# Side-chain changes in a nanobody against a thioredoxin-like fold protein

The target was a thioredoxin-like fold domain-containing protein.

Target sequence: MGHNIEVFTAGCHLCKETMEIVQKAKCSECTVTEYNILEKCESEICLKKAKEYGIKTVPTIVIDRKIAIEGKPTTRQVKDALGL

Starting nanobody, numbered sequentially along the chain: EVQLLESGGGEVQPGGSLRLSCAASGFTMRGVLMHWYRQAPGKQREWVSTIYDDELMLYAESVKGRFTISRDNAKNTLYLQMSSLRAEDTAVYYCARRDEDNPNEYVWGQGTLVTVKP

In silico complex, binder last:
């Protein structure tokens, strides 16, 4: 029921729209973490996770440690990926 | 003094290819997040791609599968291989890095113009 949602971003227009869509579409028990590659991520966790998950594009939505959607999603895509 | 010099821009037809170069001086590119941005006429500058120490390459959705970022640390040069070019790719392309002295700012090159003719 609850999901861990991690959104990899680069401060782009599509990234902002993606965060808005994810926040509106998520379940009440879901968590959302934004990893902005261009902000203070250079040294640490965002880069490690991006390598671990094999992130190639941004925005990218990772759900429960698996890449779910690459690119700006639709609301339906997010809900489908969350089983809603 | 940190300097970035872009080259390789030009005119191409849709579907064509270009390779952009960014020669860096005043710092060693190894271990530095290096970026490509572009700015179309009348639009805000937008992020295109980032490379980190040859282990992580990231792309904006709009260029995924068509552009490849790379670098040659021995030549201290960043590259952007562009293929399957479209009219909407027309822009001045800039390479960039974060300014160590002013972390909220970037150091930019002068830009190189890419024109994809309709």
């Amino acid at each position: 029921m609850g999901h861990n949602i991690e959104v990899f971003t680069a401060g782009c227009h599509l990234c902002k729209e993606t965060m808005e869509i994810v926040q509106k579409a998520k379940c009440s028990e879901c968590t959302v973490t934004e990893y902005n590659i261009l902000e203070k991520c250079e040294s640490e966790i965002c880069l490690k996770k991006a390598k671990e998950y094999g992130i190639k594009t941004v925005p990218t939505i990772v759900i429960d440690r698996k890449i779910a959607i690459e690119g700006k999603p639709t609301t339906r895509q997010v809900k489908d990926a969350l089983g809603l | 003094e940190v300097q970035l010099l872009e080259s390789g821009g030009g005119e191409v037809q849709p579907g064509g290819s270009l390779r952009l170069s960014c020669a860096a001086s005043g710092f060693t590119m190894r271990g530095v997040l290096m970026h490509w941005y572009r700015q179309a006429p009348g639009k805000q500058r937008e992020w295109v791609s980032t490379i980190y120490d040859d282990e992580l390459m990231l792309y904006a959705e709009s260029v995924k599968g068509r552009f490849t970022i790379s670098r040659d640390n021995a030549k201290n040069t960043l590259y952007l291989q562009m293929s399957s070019l479209r009219a909407e790719d027309t822009a001045v392309y800039y390479c960039a890095r974060r300014d160590e002295d002013n972390p909220n700012e970037y150091v930019w090159g002068q830009g190189t113009l890419v024109t994809v003719k309709p």

All structures and outcomes described here were computed rather than measured.

## Leu56Tyr/Tyr59Leu

Once Leu56Tyr/Tyr59Leu was introduced into CDR2, the predicted interaction remained about as strong as in the template, meaning the best design so far, here the starting nanobody. Binder Leu56 had rested against a target helix at Leu47, Ala50 and Lys51. Tyrosine kept the latter two contacts and added hydrogen bonds to the backbone of target Ala50 and Ile55. Binder Leu59 retained the main-chain hydrogen bonds to target Lys56 and Val58, and binder Glu61 gained contact with target Thr57. The additions brought no net advantage, and neither change was kept.

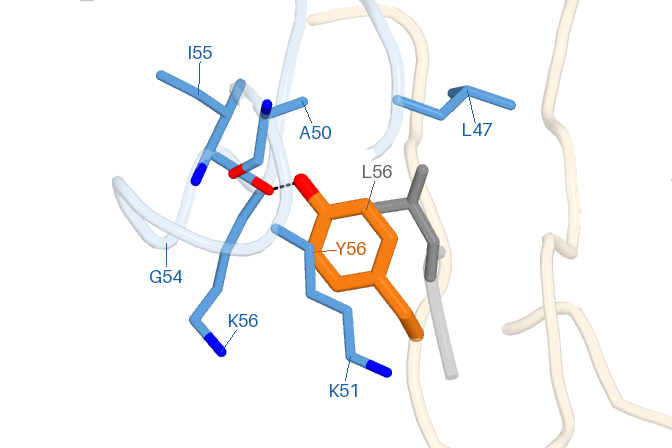
Leu56Tyr beside target Leu47, Ala50, Lys51 and Ile55, with the old side chain gray, the new one orange and target residues blue. Only one of the repeated predictions is pictured each time, with dashes for its possible hydrogen bonds; only those that persist from model to model count as bonds in the text.

## Tyr52Asp/Leu58Trp

The Tyr52Asp/Leu58Trp mutant was predicted to bind far less tightly than the template. In CDR2, Tyr52 had covered target Leu47, while Leu58 lay against target Ile37, Ile55 and Lys56. The mutant could not be placed reliably on the target. A charge beside a hydrophobic residue and an oversized indole were both plausible causes, but their effects could not be separated.

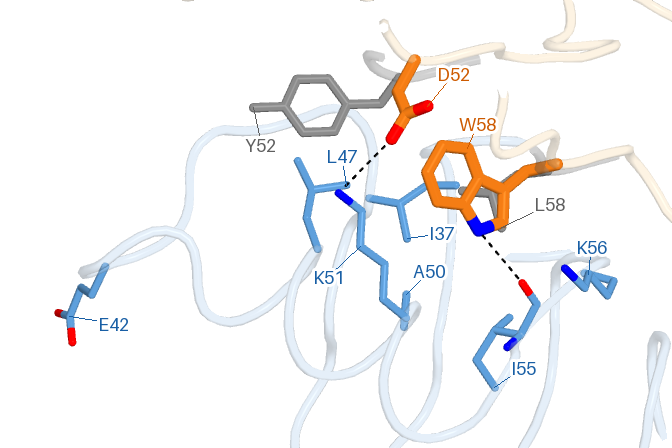
Tyr52Asp/Leu58Trp with target Ile37, Leu47, Ile55 and Lys56.

## Tyr59Leu

When the binder took on Tyr59Leu alone, its modelled engagement was essentially preserved, and the template stayed as it was. Both residues formed the same hydrogen bonds to target Lys56 and Val58. Because these joined one backbone to the other, they apparently had no need of an aromatic side chain.

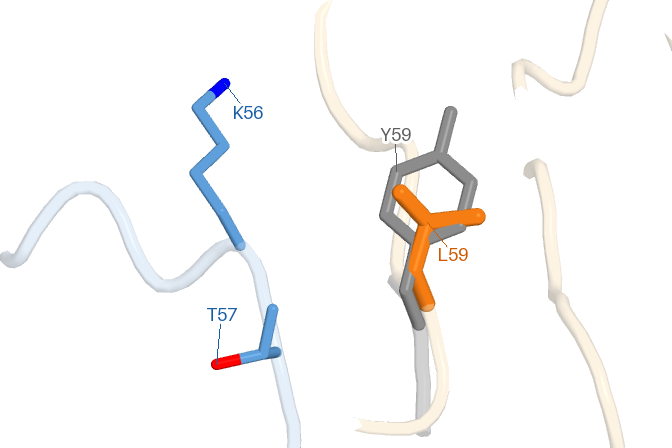
Tyr59Leu next to target Lys56 and Thr57.

## Tyr52Gln/Leu58Gln

Introducing Tyr52Gln/Leu58Gln gave much looser predicted binding. No dependable arrangement emerged to replace the contacts of binder Tyr52 with target Leu47 and of binder Leu58 with target Ile37, Ile55 and Lys56. Glutamine is uncharged and flexible, so the loss suggested that at least one of these positions needed a nonpolar surface.

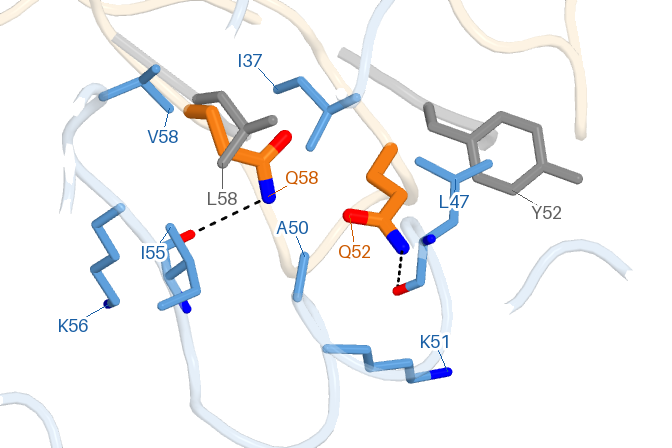
Tyr52Gln/Leu58Gln among target Ile37, Leu47, Ile55 and Lys56.

## Arg98Lys

Arg98Lys, in CDR3, was of little consequence for predicted binding and was not adopted. Arginine had donated a hydrogen bond to the backbone of target Leu38, and lysine did likewise. Either long, positively charged side chain seemed able to reach that acceptor.

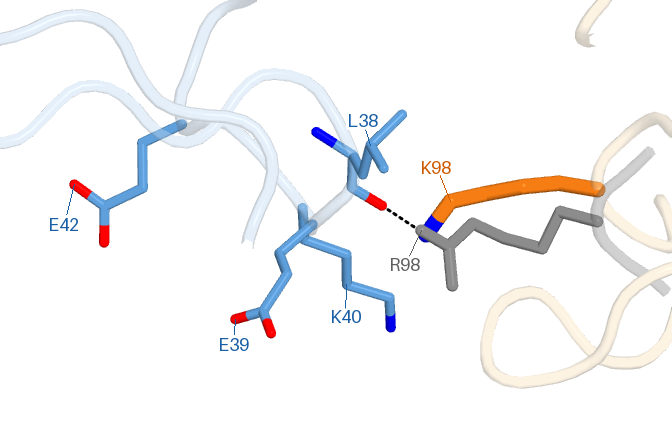
Arg98Lys near target Leu38, Glu39, Lys40 and Glu42.

## Leu56Tyr

Leu56Tyr by itself left the computed hold on the target about as it was. The tyrosine gave up leucine's contact with target Leu47, lay against Ala50, Lys51 and Ile55, and hydrogen-bonded to the backbone of Ala50 and Ile55. A hydroxyl must shed water to make such bonds, which may have offset their value in this setting. The starting design remained the template.

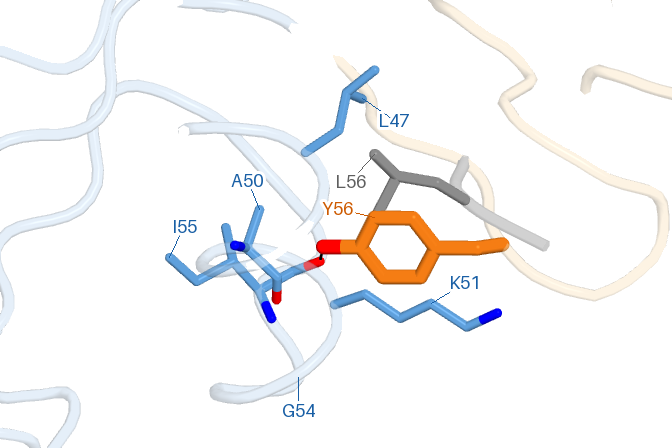
Leu56Tyr with target Leu47, Ala50, Lys51, Gly54 and Ile55.

## Leu58Val

With Leu58Val in place, the predicted interaction persisted largely unaltered. The shorter, branched side chain still met target Ile37 and Lys56 but exchanged Ile55 for Thr57. A smaller aliphatic residue thus appeared sufficient here, although it did not displace the template.

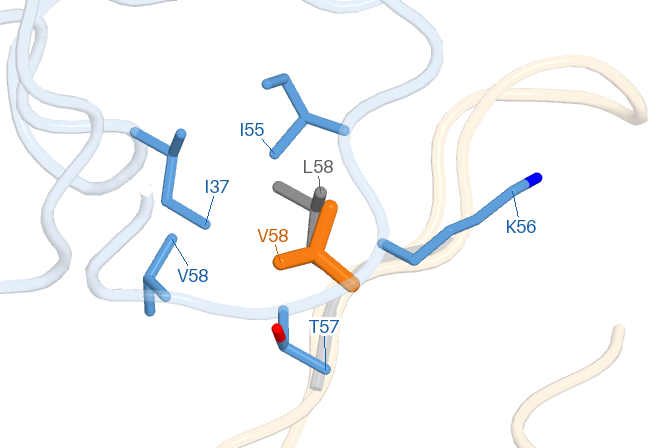
Leu58Val among target Ile37, Ile55, Lys56 and Thr57.

## Leu33Glu/Leu58Val

The Leu33Glu/Leu58Val mutant was predicted to bind more tightly than the template, and both changes were carried forward. In CDR1, Leu33 had only grazed target Ile37, and glutamate found no lasting partner. Binder Val58 touched target Ile37 and Thr57, without leucine's contacts to Ile55 and Lys56, while binder Tyr52 gained a hydrogen bond to the backbone of target Ile37.

Since valine alone had been neutral, the gain pointed to Glu33, by itself or together with valine. Its own contacts did not explain the effect, which may have been indirect.

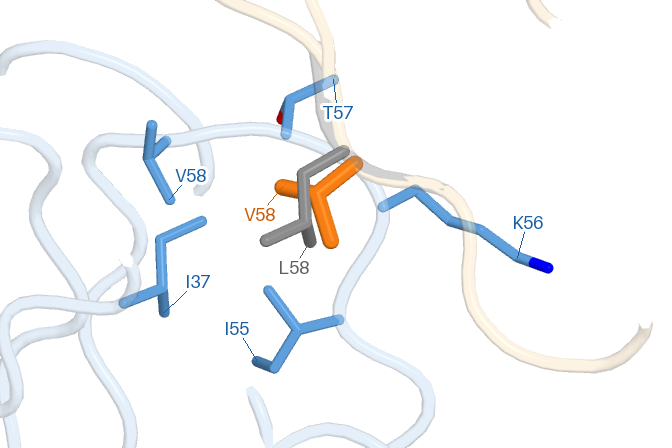
The Leu58Val change with target Ile37, Ile55, Lys56 and Thr57.

## Leu56Tyr on the Leu33Glu/Leu58Val template

When this binder took on Leu56Tyr, its predicted engagement was enhanced, and the mutant became the template. Tyrosine again hydrogen-bonded to the backbone of target Ala50 and Ile55, but now it also preserved leucine's packing against target Leu47, Ala50 and Lys51. The likely difference from the earlier attempts was that the polar bonds came without the sacrifice of Leu47. The value of a change could therefore depend on the surrounding sequence.

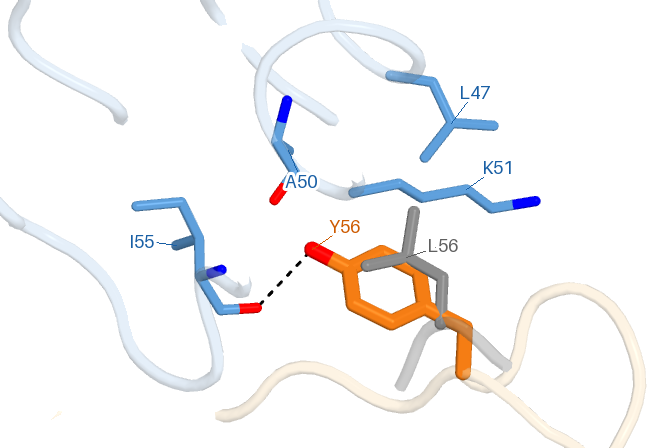
Leu56Tyr against target Leu47, Ala50, Lys51 and Ile55.

## Val58Phe

Introducing Val58Phe produced looser modelled binding. In this template the valine touched target Ile37, Lys56 and Thr57, whereas the phenyl ring spread across Ile37, Leu47, Ala50, Ile55 and Lys56. Meanwhile, a salt bridge between binder Asp53 and target Lys51 disappeared. The ring may have crowded CDR2 against the helix, so that wider contact came with a poorer fit.

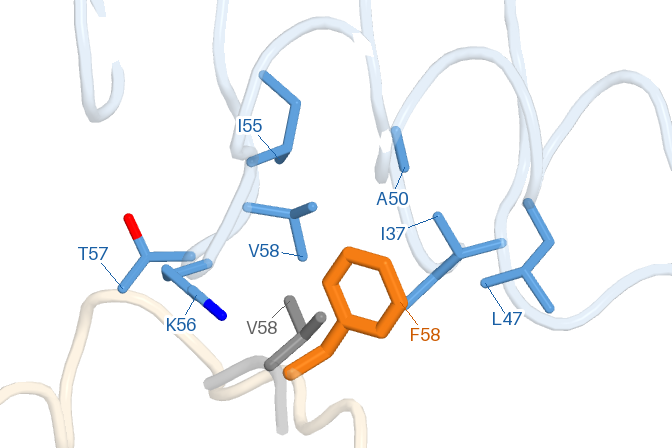
Val58Phe amid target Ile37, Leu47, Ala50, Ile55 and Lys56.

## Tyr56Trp/Val58Phe

Tyr56Trp/Val58Phe was a large loss for predicted binding. Binder Phe58 made the same contacts as before, and the Asp53 salt bridge was again absent. Tryptophan touched only target Lys51, forfeiting tyrosine's backbone hydrogen bonds and its packing against target Leu47 and Ala50. The steeper fall than with Val58Phe alone suggested that the indole suited this site poorly, at least beside phenylalanine.

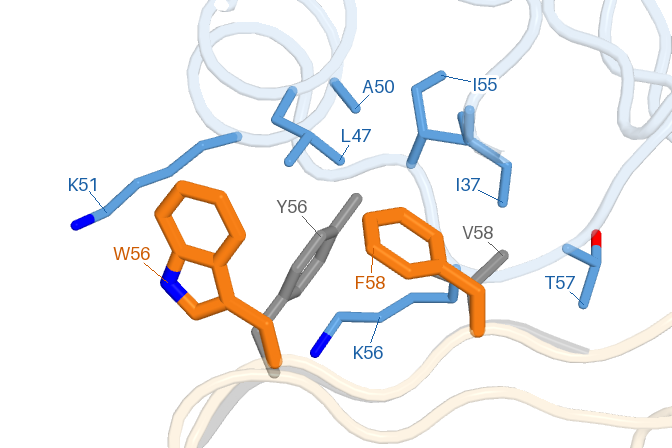
Tyr56Trp/Val58Phe with target Ile37, Leu47, Ala50, Lys51 and Ile55.

## Tyr59Val

Tyr59Val left the expected hold on the target much as it was and was not retained. Valine maintained the main-chain pairing with target Lys56 and Val58 and added a contact with Thr57. As with leucine earlier, an aliphatic residue seemed to support that pairing as well as tyrosine did.

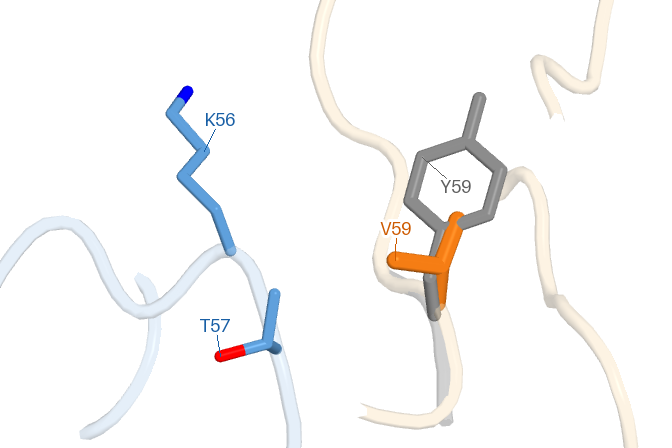
Tyr59Val beside target Lys56 and Thr57.

## Val58Leu

Once Val58Leu restored the original residue, the predicted interaction weakened. Leucine kept target Ile37 and Lys56 and traded Thr57 for Ile55. The two residues had been interchangeable in the starting design, so the preference evidently depended on the changes adopted since. Binder Tyr56 now also reached target Ile55 and may have left less room for leucine.

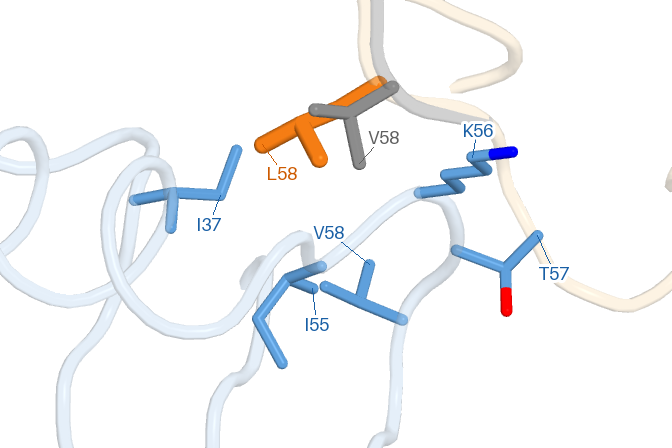
Val58Leu near target Ile37, Ile55, Lys56 and Thr57.

## Tyr52Phe/Arg98Lys

The Tyr52Phe/Arg98Lys mutant was computed to bind more tightly than the template and replaced it. Binder Phe52 stayed against target Leu47 but lost the hydrogen bond to Ile37. Binder Lys98 kept the bond to the backbone of target Leu38, without arginine's contact with Lys40. Elsewhere, binder Thr50 met target Leu38, and the salt bridge to target Lys51 passed from binder Asp53 to Asp54.

These shifts suggested a resettling of CDR2. Arg98Lys had been neutral alone, but in a different template, so neither change could take sole credit.

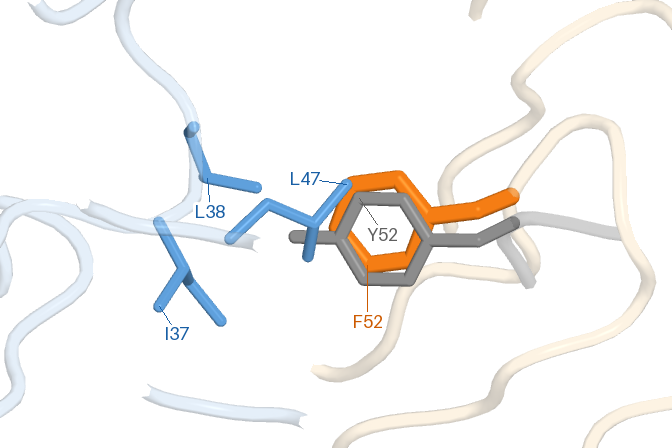
The Tyr52Phe change with target Ile37, Leu38 and Leu47.

## Phe52Asn/Tyr59Asp

When the binder took on Phe52Asn/Tyr59Asp, its predicted engagement was severely impaired. Asparagine lost the contact with target Leu47 and made no stable substitute, although binder Asp59 still paired with the backbone of target Lys56 and Val58. Binder Thr50 and Glu61 also parted from target Leu38 and Thr57, respectively. Lost hydrophobic packing at position 52 was a plausible cause, but the new charge at 59 may have contributed.

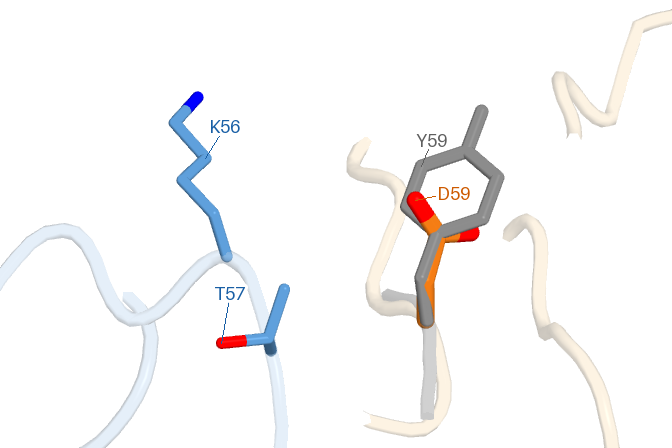
The Tyr59Asp change beside target Lys56 and Thr57.

## Val58Asn

Introducing Val58Asn led to far looser predicted binding, with no trustworthy placement of the nanobody. The valine had sat against target Ile37 and Thr57. Asparagine is similar in size, so this single change implicated polarity: an amide would probably lose its water here without finding suitable hydrogen-bond partners.

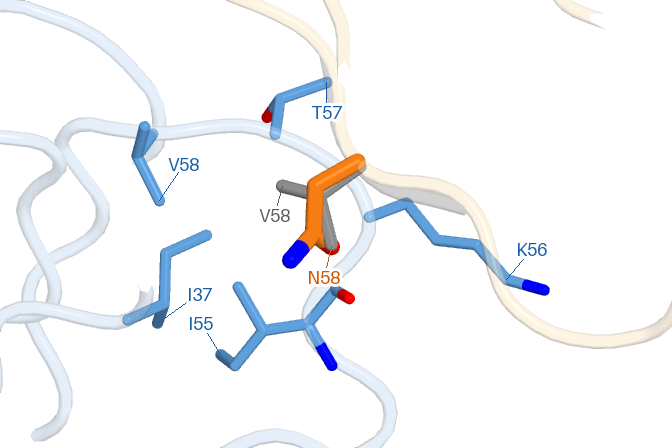
Val58Asn, laid onto the template's pose, with target Ile37, Ile55, Lys56 and Thr57.

## Thr50Tyr/Tyr56Phe

Thr50Tyr/Tyr56Phe was a heavy loss for modelled binding. In CDR2, Tyr50 abandoned threonine's contact with target Leu38 and merely brushed Leu47. Binder Phe56 still covered target Leu47, Ala50 and Lys51 but lacked the hydroxyl for the backbone hydrogen bonds.

The salt bridge reverted from binder Asp54 to Asp53, and binder Glu61 left target Thr57. New contacts from binder Phe52 to target Lys51 and from binder Val58 to target Lys56 did not compensate. The added bulk, the missing hydroxyl or both could have been responsible.

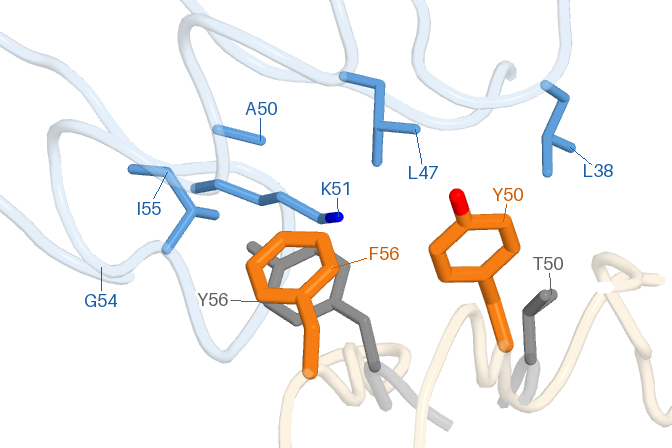
Thr50Tyr/Tyr56Phe with target Leu38, Leu47, Ala50, Lys51 and Ile55.

## Phe52Val/Lys98Arg

Phe52Val/Lys98Arg left the predicted hold looser than the template's. Both positions kept their partners, with valine against target Leu47 and arginine bonded to the backbone of target Leu38. However, binder Thr50 lost target Leu38, binder Tyr56 exchanged packing against target Leu47 for Ile55, and binder Val58 gained target Lys56. The salt bridge again returned to binder Asp53. The paired changes thus seemed to undo the earlier resettling of CDR2.

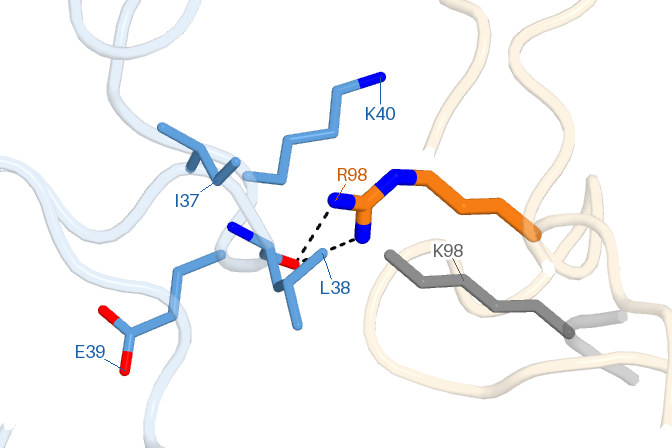
The Lys98Arg change near target Ile37, Leu38, Glu39 and Lys40.

## Asp54Gln/Val58Trp

Once Asp54Gln/Val58Trp was introduced, the predicted interaction weakened greatly, and the geometry of the complex became uncertain. Glutamine removed the charge that had paired with target Lys51, while tryptophan put a large ring where valine had met target Ile37 and Thr57. Crowding would agree with the other aromatic changes at binder position 58, although the lost charge may also have mattered.

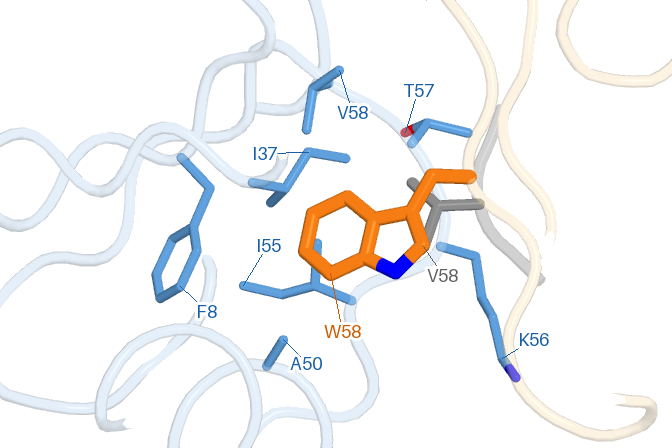
The Val58Trp change with target Phe8, Ile37, Ala50, Ile55 and Thr57.

## The final design and the target's preferences

The best design was Leu33Glu/Tyr52Phe/Leu56Tyr/Leu58Val/Arg98Lys. It was predicted to bind far better than the starting nanobody, and its interface was modelled with confidence.

Final sequence: EVQLLESGGGEVQPGGSLRLSCAASGFTMRGVEMHWYRQAPGKQREWVSTIFDDEYMVYAESVKGRFTISRDNAKNTLYLQMSSLRAEDTAVYYCARKDEDNPNEYVWGQGTLVTVKP

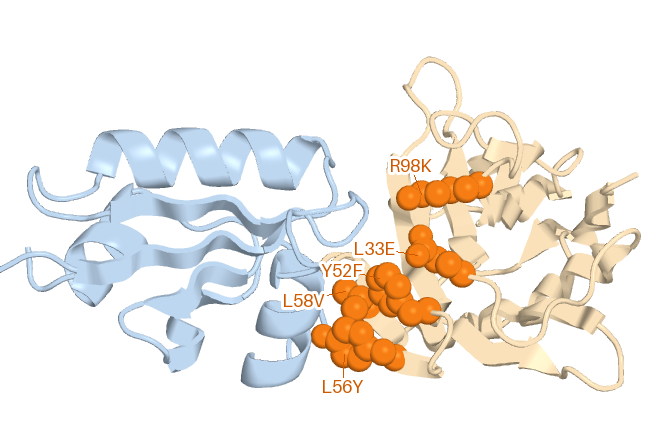
The whole final complex, with the target pale blue, the binder pale orange and side chains that differ from the start as orange spheres.

CDR2 and the adjoining framework carried most of the interface. Against the target helix, the predictions favored a binder with phenylalanine at 52 to cover Leu47, aspartate at 54 to pair with Lys51, and tyrosine at 56 to combine packing with backbone hydrogen bonds. That tyrosine helped only after Leu33Glu/Leu58Val. Beside target Ile37 and Thr57, they favored a small, nonpolar valine at binder position 58.

Binder position 59 acted through its backbone and accepted tyrosine, leucine or valine. Target Leu38 was served by a compact threonine at binder position 50 and a long hydrogen-bond donor at 98. In the framework, Trp47 lay against target Ala10, Leu38 and Val58, Glu61 paired with the backbone of target Val58, and Lys64 formed a salt bridge with target Glu70, though none of these was varied.

The predictions argued most directly against a bulky or polar residue at binder position 58. From paired changes only, they also discouraged giving up the aromatic ring at 52, enlarging 50 or exchanging Tyr56 for another aromatic residue. Overall, they favored close hydrophobic fit, with hydrogen bonds added where that fit was preserved.